Substitutions in a minibinder against 4a-hydroxytetrahydrobiopterin dehydratase

A tryptophan on a surface loop marked this site on 4a-hydroxytetrahydrobiopterin dehydratase, which also took in a neighboring strand and the face of a helix. The binder was a 63-residue minibinder. All structures and changes in binding described here came from computation, not measurement.

Target sequence: MRRRSLRPPADSVRPKGWSENSKHGWLEREVEFRDFAAALEFVNRVAEIAEELNHHPDILLHGWNRVRITSWSHDVGDITDRDHALAGRINTLING

Starting binder sequence: GKESSYIDKAQAEDAIRYFRSKGAKESVEDGIYKFTYETKYYRLDAIYNEKEKILENRIFFKR

This is the structural model for those sequences.
């Protein structure tokens, strides 16, 4: 594990279940739900987390019951601690 | 760009029921259903084309 004086690099720890697109510099995860209501309820919970962290992902609701979350830090143009924090919170939501 | 998905009739009815249960603004004309679902954090604009069996969703964070 490499350490830095500012913030952890994008490759220090990848949140479980998320893929890293190093070419574009974002974290991405897709989740499938039993129905539309469950998918949109998940979107609602992600929106709450985004507001709490003041860090907003891109959300794609597609295929009726599928949600893709893409997170990156626009001010840097890459992945930062804020993206990892968001991904971790979303993982807790998915698993809990 | 806008996201679209092909859905069957049961899936469409499920989505419509959900929007109605949440009090989403709705308009229907010539088999085109439009919903505006709004929370304090985001707005979702949905268009369901019954003839083409396409549901499109657009999510806009209010930030």
């Amino acid at each position: 594990m490499r350490r830095r004086s500012l913030r952890p690099p994008a490759d220090s720890v990848r949140p479980k279940g998320w893929s890293e697109n190093s070419k574009h510099g974002w974290l991405e995860r897709e989740v499938e739900f039993r129905d539309f209501a469950a998918a949109l309820e998940f979107v609602n919970r992600v929106a709450e987390i985004a507001e709490e962290l003041n860090h907003h992902p891109d959300i794609l609701l597609h295929g009726w019951n599928r949600v893709r979350i893409t997170s990156w830090s626009h001010d840097v143009g890459d992945i930062t601690d804020r993206d990892h924090a968001l991904a971790g919170r979303i993982n807790t939501l998915i698993n809990g | 760009g806008k996201e679209s998905s092909y859905i069957d009739k049961a899936q469409a009815e499920d989505a419509i029921r959900y929007f109605r249960s949440k009090g989403a603004k709705e308009s229907v004309e010539d088999g085109i259903y439009k919903f505006t679902y709004e929370t304090k954090y985001y707005r979702l604009d949905a268009i369901y084309n019954e003839k083409e069996k396409i549901l499109e969703n657009r999510i806009f964070f209010k930030r």

In the starting model, the binder's first helix lay against target Trp64, Phe36 and Leu40. Binder Tyr37, Tyr41 and Tyr42 followed the target helix from Leu40 to Glu51, while the binder's fourth strand met target Ile59 and Leu61. Each candidate was made from the best design so far and compared with it.

In candidate 1, p.Tyr42Arg/p.Phe61Ala rendered the modelled binder far less sticky toward the target. Binder Tyr42, on the third strand, had covered target Val43, Asn44 and Ala47 and hydrogen-bonded to Asn44. Binder Phe61, on the fourth, had rested against target Ala47, His56, Pro57 and Ile59. The new design could not be placed reliably and was dropped. Taking both rings from a largely nonpolar surface was a plausible cause, though their effects could not be separated.

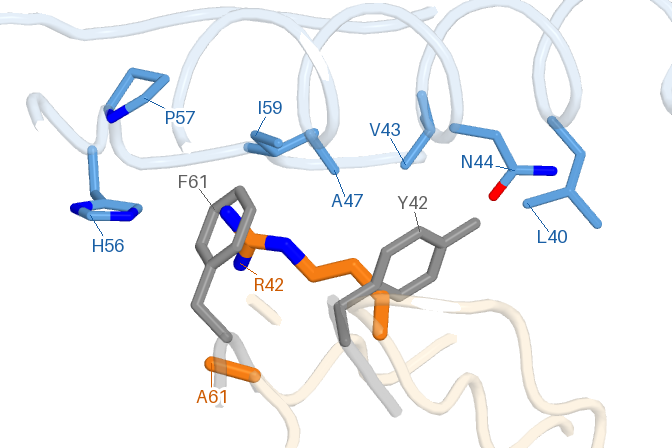
Binder p.Tyr42Arg/p.Phe61Ala, with old side chains gray, new ones orange, and target residues including Asn44, Ala47, His56 and Ile59 blue. Each close-up shows one of several predicted models, with close polar atoms joined by dashes; the discussion ignores those that don't recur across predictions.

When p.Leu44Phe went into the binder as candidate 2, predicted affinity fell sharply. On the third strand, leucine and phenylalanine both leaned on target Leu40, so the contacts did not explain the loss. The rigid ring may have been too bulky for this position. Leucine stayed.

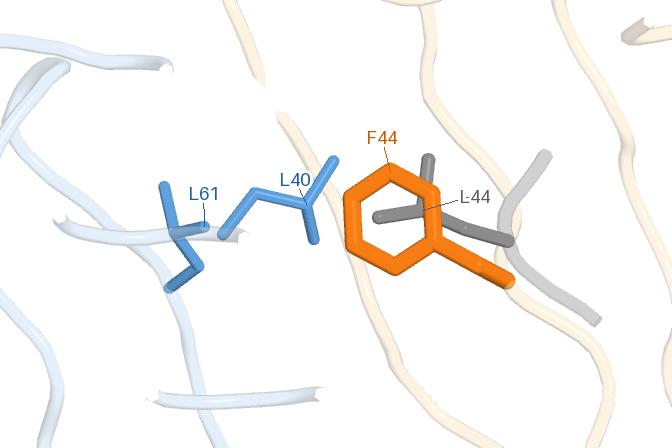
Binder p.Leu44Phe beside target Leu40 and Leu61.

When candidate 3 introduced p.Gln11Val/p.Asp14Glu, computed binding was greatly weakened. Both original residues, on the binder's first helix, had touched target Trp64. Binder Gln11 had also hydrogen-bonded to it through its own backbone, and binder Asp14 had bonded to the backbone of target Phe36. No dependable arrangement emerged, and the pair was discarded. Valine's low helix propensity or glutamate's extra length could have disturbed that geometry.

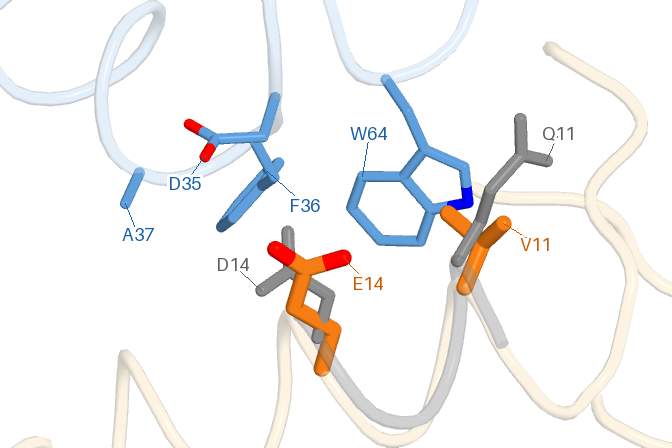
Binder p.Gln11Val/p.Asp14Glu with target Asp35, Phe36, Ala37 and Trp64.

Predicted binding after p.Ser5Glu/p.Ile59Val, candidate 4, was stronger. In the binder's N-terminal loop, Ser5 had only grazed target Gly63, whereas the longer Glu5 lay against target His62 and hydrogen-bonded to it. On the fourth strand, binder Val59 kept isoleucine's contact with target Ile59. Hydrogen bonds also appeared from binder Ser4, Asp14 and Asn57 to target Arg66, Trp64 and Leu61, respectively. The added polar contacts may have helped, but neither substitution was isolated. Both were carried forward.

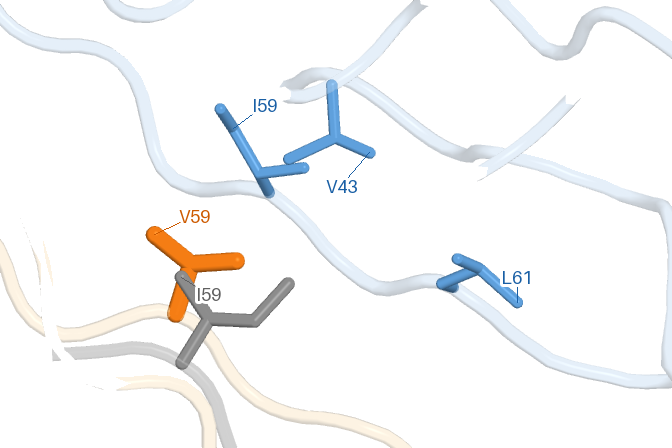
Binder p.Ile59Val among target Val43, Ile59 and Leu61.

In candidate 5, p.Phe19Gln/p.Tyr37Phe left the binder much less sticky in the prediction. Binder Phe19, on the first helix, had met target Phe36, and binder Tyr37, on the second strand, had met target Leu40. The new complex was too uncertain to interpret and was set aside. A polar amide beside nonpolar Phe36 seemed unfavorable, although the missing tyrosine hydroxyl might also have mattered.

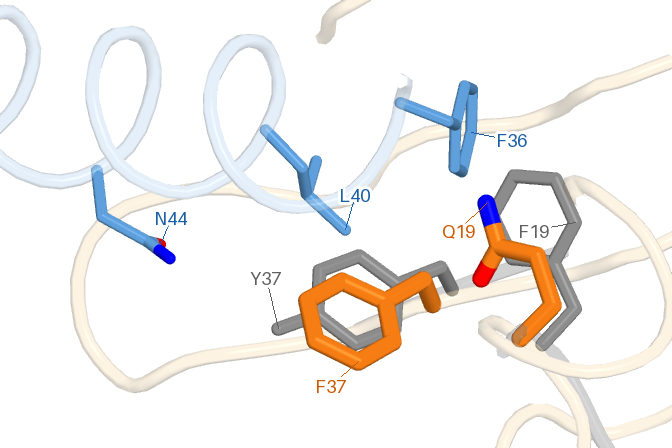
Binder p.Phe19Gln/p.Tyr37Phe with target Phe36, Leu40 and Asn44.

With p.Tyr42Val in the binder, as candidate 6, predicted affinity rose. Valine gave up tyrosine's packing and its hydrogen bond to target Asn44, merely brushing that residue and target Ala47. However, binder Thr39, in a nearby loop, now settled against target Asn44 and hydrogen-bonded to it. The recently gained bonds from binder Ser4 and Asn57 disappeared. A compact residue suited to strands may have let the loop approach the target helix. Valine was kept.

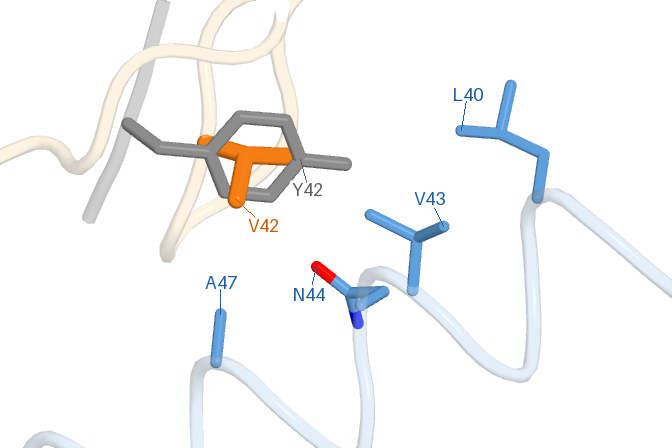
Binder p.Tyr42Val facing target Leu40, Val43, Asn44 and Ala47.

When p.Asp14Leu/p.Leu44Asn entered the best design so far as candidate 7, modelled binding was severely weakened. Binder Leu14 still touched target Trp64 but could not make aspartate's hydrogen bonds to that residue and the target Phe36 backbone. At binder position 44, leucine's packing against target Leu40 and Leu61 gave way to glancing contacts with the target helix. Either the lost bonds or a polar group in a nonpolar patch could have been responsible. Neither substitution was retained.

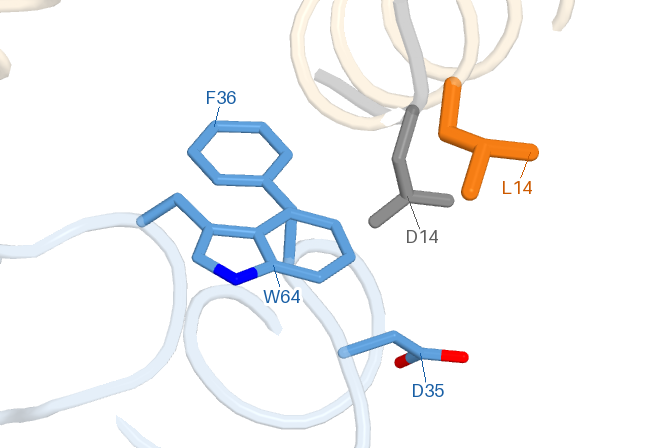
Binder p.Asp14Leu beside target Asp35, Phe36 and Trp64.

Computed binding after p.Ala15Val/p.Ala46Thr, candidate 8, was stronger. On the first helix, binder Val15 met target Phe36 as alanine had, while binder position 46, on the third strand, had no lasting target contact before or after. Binder Tyr41 gained packing and a backbone hydrogen bond with target Asn44, and binder Val42 reached target Val43, although binder Gln11 and Asp14 lost their bonds to target Trp64. These mixed changes singled out no cause. Both substitutions were carried forward.

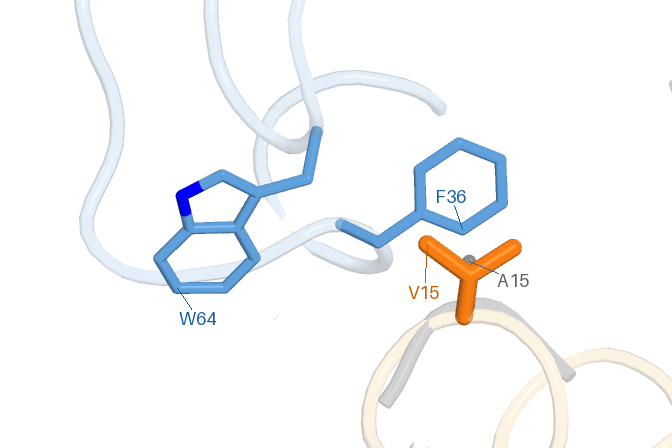
Binder p.Ala15Val with target Phe36 and Trp64.

In candidate 9, p.Lys2Phe/p.Glu5Asp made the modelled binder neither appreciably more nor less sticky. Binder position 2, near the N-terminus, only skimmed target Leu60 with either side chain. Binder Asp5 kept the hydrogen bond to the target Gly63 backbone and touched target His62, but lacked glutamate's hydrogen bond to His62 and salt bridge with target Arg66. Those interactions seemed dispensable in this pairing, which was not adopted.

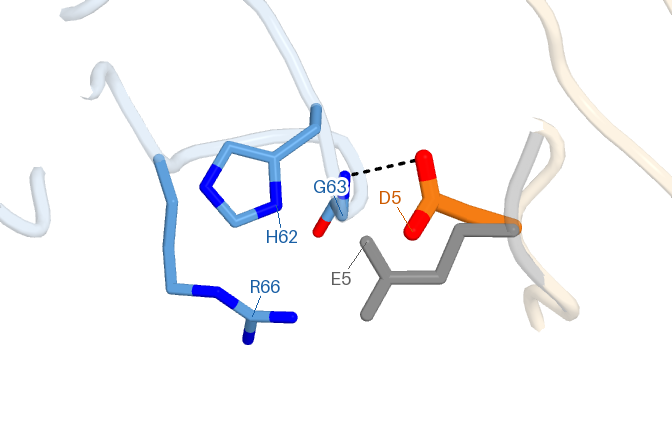
Binder p.Glu5Asp near target His62, Gly63 and Arg66.

When p.Val15Ala/p.Tyr41Phe went into the binder as candidate 10, predicted affinity held about level. Binder Ala15 still touched target Phe36. In its loop, binder Phe41 preserved tyrosine's contacts with target Asn44, Ala47 and Glu48, including the backbone hydrogen bond to Asn44, which suggested that the hydroxyl contributed little. The best design so far was unchanged.

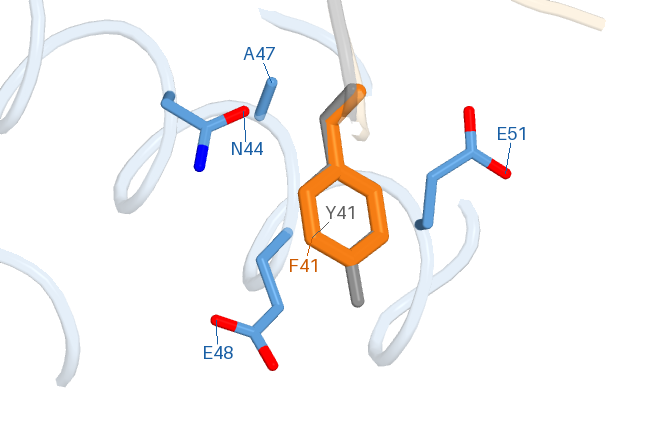
Binder p.Tyr41Phe along target Asn44, Ala47, Glu48 and Glu51.

On introducing p.Ile7Ala/p.Asn57Gly in candidate 11, computed binding was weakened. Binder Ile7, in the N-terminal loop, had rested on target Gly63, whereas alanine scarcely reached target Trp64. On the fourth strand, binder Asn57 had packed against target Leu61 and bonded to its backbone, while glycine offered only a bond between backbones. The binder shifted, and its Glu3 lost a salt bridge with target Arg68. The smaller side chains may have seated it less securely, and both were dropped.

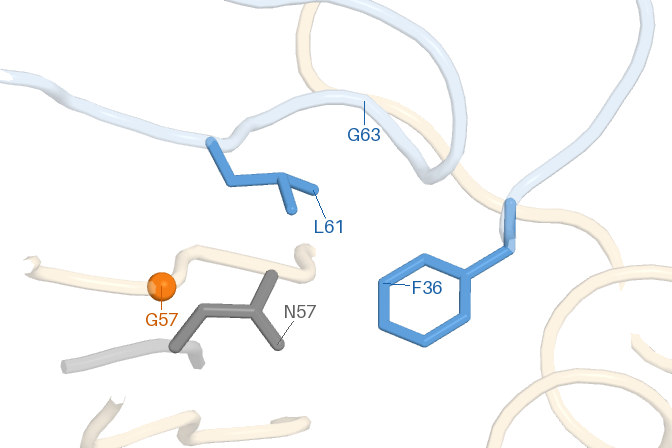
Binder p.Asn57Gly with target Phe36, Leu61 and Gly63.

Predicted binding after p.Gly1Ser/p.Val15Ala, candidate 12, was about the same. The binder's first residue remained marginal to target Ile59 and Leu60, and binder Ala15 again met target Phe36. Binder Tyr41 lost its hold on target Asn44 without evident cost, and the pair was not kept. Alanine had now been tolerated twice, hinting that binder Val15 was not the main source of the gain in candidate 8.

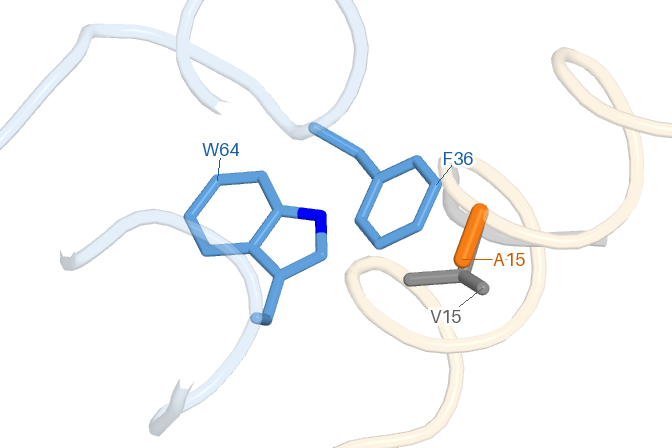
Binder p.Val15Ala beside target Phe36 and Trp64.

In candidate 13, p.Asn57His left the binder about as sticky as before in the model. Histidine kept the packing against target Leu61, added target Phe36, and hydrogen-bonded to the target backbone at Gly63 instead of Leu61. Binder Arg63 also engaged target His56, while binder Leu44 lost target Phe36. The exchanges apparently balanced, and asparagine stayed.

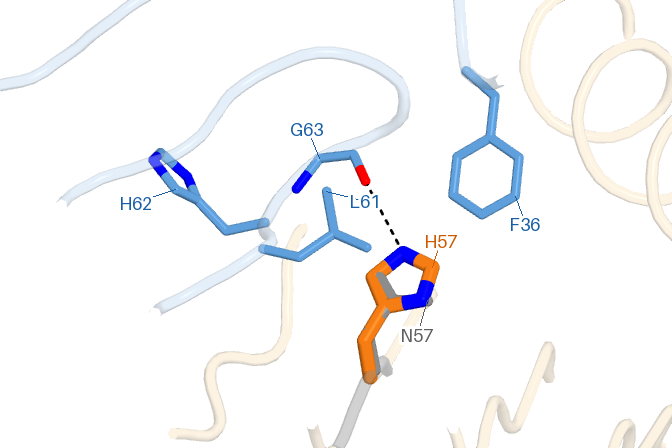
Binder p.Asn57His among target Phe36, Leu61, His62 and Gly63.

With p.Lys2Glu/p.Leu55Phe in the binder, as candidate 14, predicted affinity fell. Binder Glu2 lost lysine's faint contact with target Leu60. On the fourth strand, binder Phe55 kept leucine's contact with target Trp64 and also reached target Phe36, but binder Leu44 and Tyr41 lost target Phe36 and Asn44, respectively. Candidate 12 had tolerated those same losses, so the contacts gave no clear explanation. The pair was discarded.

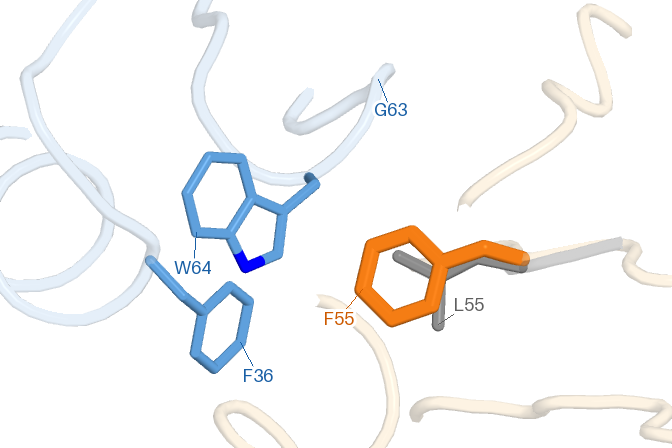
Binder p.Leu55Phe with target Phe36, Gly63 and Trp64.

When candidate 15 introduced p.Ile7Gly, modelled binding was weakened. Isoleucine had lain against target Gly63, and glycine made no persistent contact at all. Removing the side chain probably cost packing and loosened the binder's N-terminal loop, a reading consistent with the alanine in candidate 11. Isoleucine was retained.

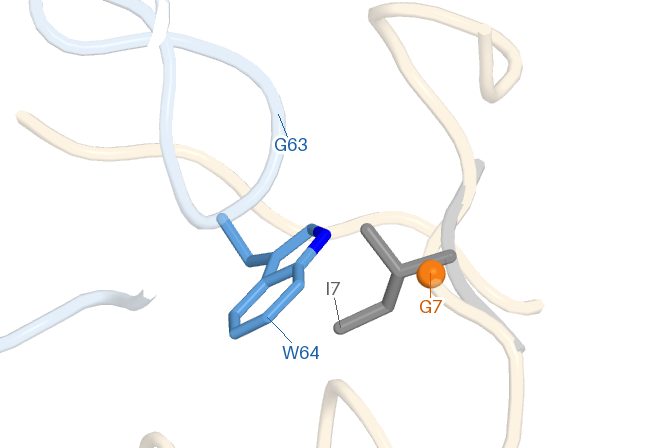
Binder p.Ile7Gly near target Gly63 and Trp64.

Computed binding after p.Lys2Ser/p.Leu44Val, candidate 16, was stronger. Binder Ser2 grazed target Leu60 as lysine had. Binder Leu44 had pressed against target Phe36, Leu40 and Leu61, whereas valine only brushed the latter two. Binder Phe19 now reached target Leu40, and binder Val59 reached target Leu61. Binder Glu5 gained packing with target His62 but lost its salt bridge to target Arg66. The smaller valine may have let its neighbors close in, though a contribution from serine remained possible. Both were carried forward.

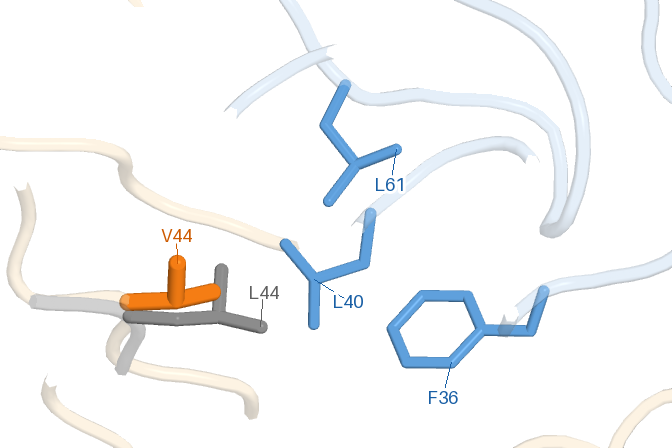
Binder p.Leu44Val facing target Phe36, Leu40 and Leu61.

In candidate 17, p.Val59Met rendered the modelled binder less sticky. Methionine kept valine's contacts with target Val43 and Ile59 but lost target Leu61, and binder Phe19 came away from target Leu40. A long, flexible side chain seemed to fit this strand position less well than a short, branched one. Valine stayed.

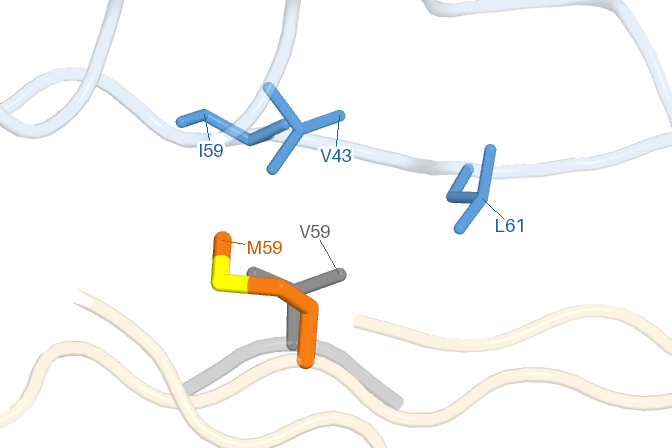
Binder p.Val59Met among target Val43, Ile59 and Leu61.

The best design overall was candidate 16, which carried p.Lys2Ser/p.Ser5Glu/p.Ala15Val/p.Tyr42Val/p.Leu44Val/p.Ala46Thr/p.Ile59Val. Its predicted binding was far better than that of the starting design, and its interface was modelled with confidence.

Final binder sequence: GSESEYIDKAQAEDVIRYFRSKGAKESVEDGIYKFTYETKYVRVDTIYNEKEKILENRVFFKR

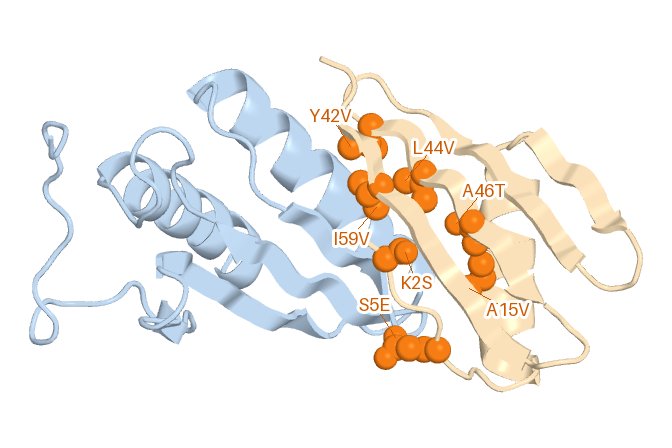
The whole final complex, with the target pale blue, the binder pale orange, and side chains that differ from the start as orange spheres.

The predictions favored a binder that covered the target's nonpolar surface with aromatic rings and compact strand residues. Binder Tyr18, Phe19 and Tyr37 covered the patch at target Phe36 and Leu40, while binder Phe61 sat among target Ala47, His56, Pro57 and Ile59. Either tyrosine or phenylalanine served at binder position 41, against the target helix. Valine was favored at binder position 42 and, alongside other substitutions, at 44 and 59.

Around target Trp64, the predictions favored keeping a substantial nonpolar side chain at binder position 7, with binder Gln11, Asp14 and Leu55 also meeting the ring. The favored design placed polar groups where they had partners: binder Asp14 at the target Phe36 backbone, binder Thr39 at target Asn44, binder Glu3 at target Arg68, binder Glu5 at target His62 and Gly63, and binder Asn57 at the target Leu61 backbone. Aspartate at binder position 5 and histidine at 57 were tolerated.

The clearest things to avoid in the binder were phenylalanine at 44, methionine at 59 and glycine at 7, each of which lowered predicted binding alone. The predictions also disfavored replacing binder Asp14, Phe19 or Phe61, although that evidence came only from paired substitutions.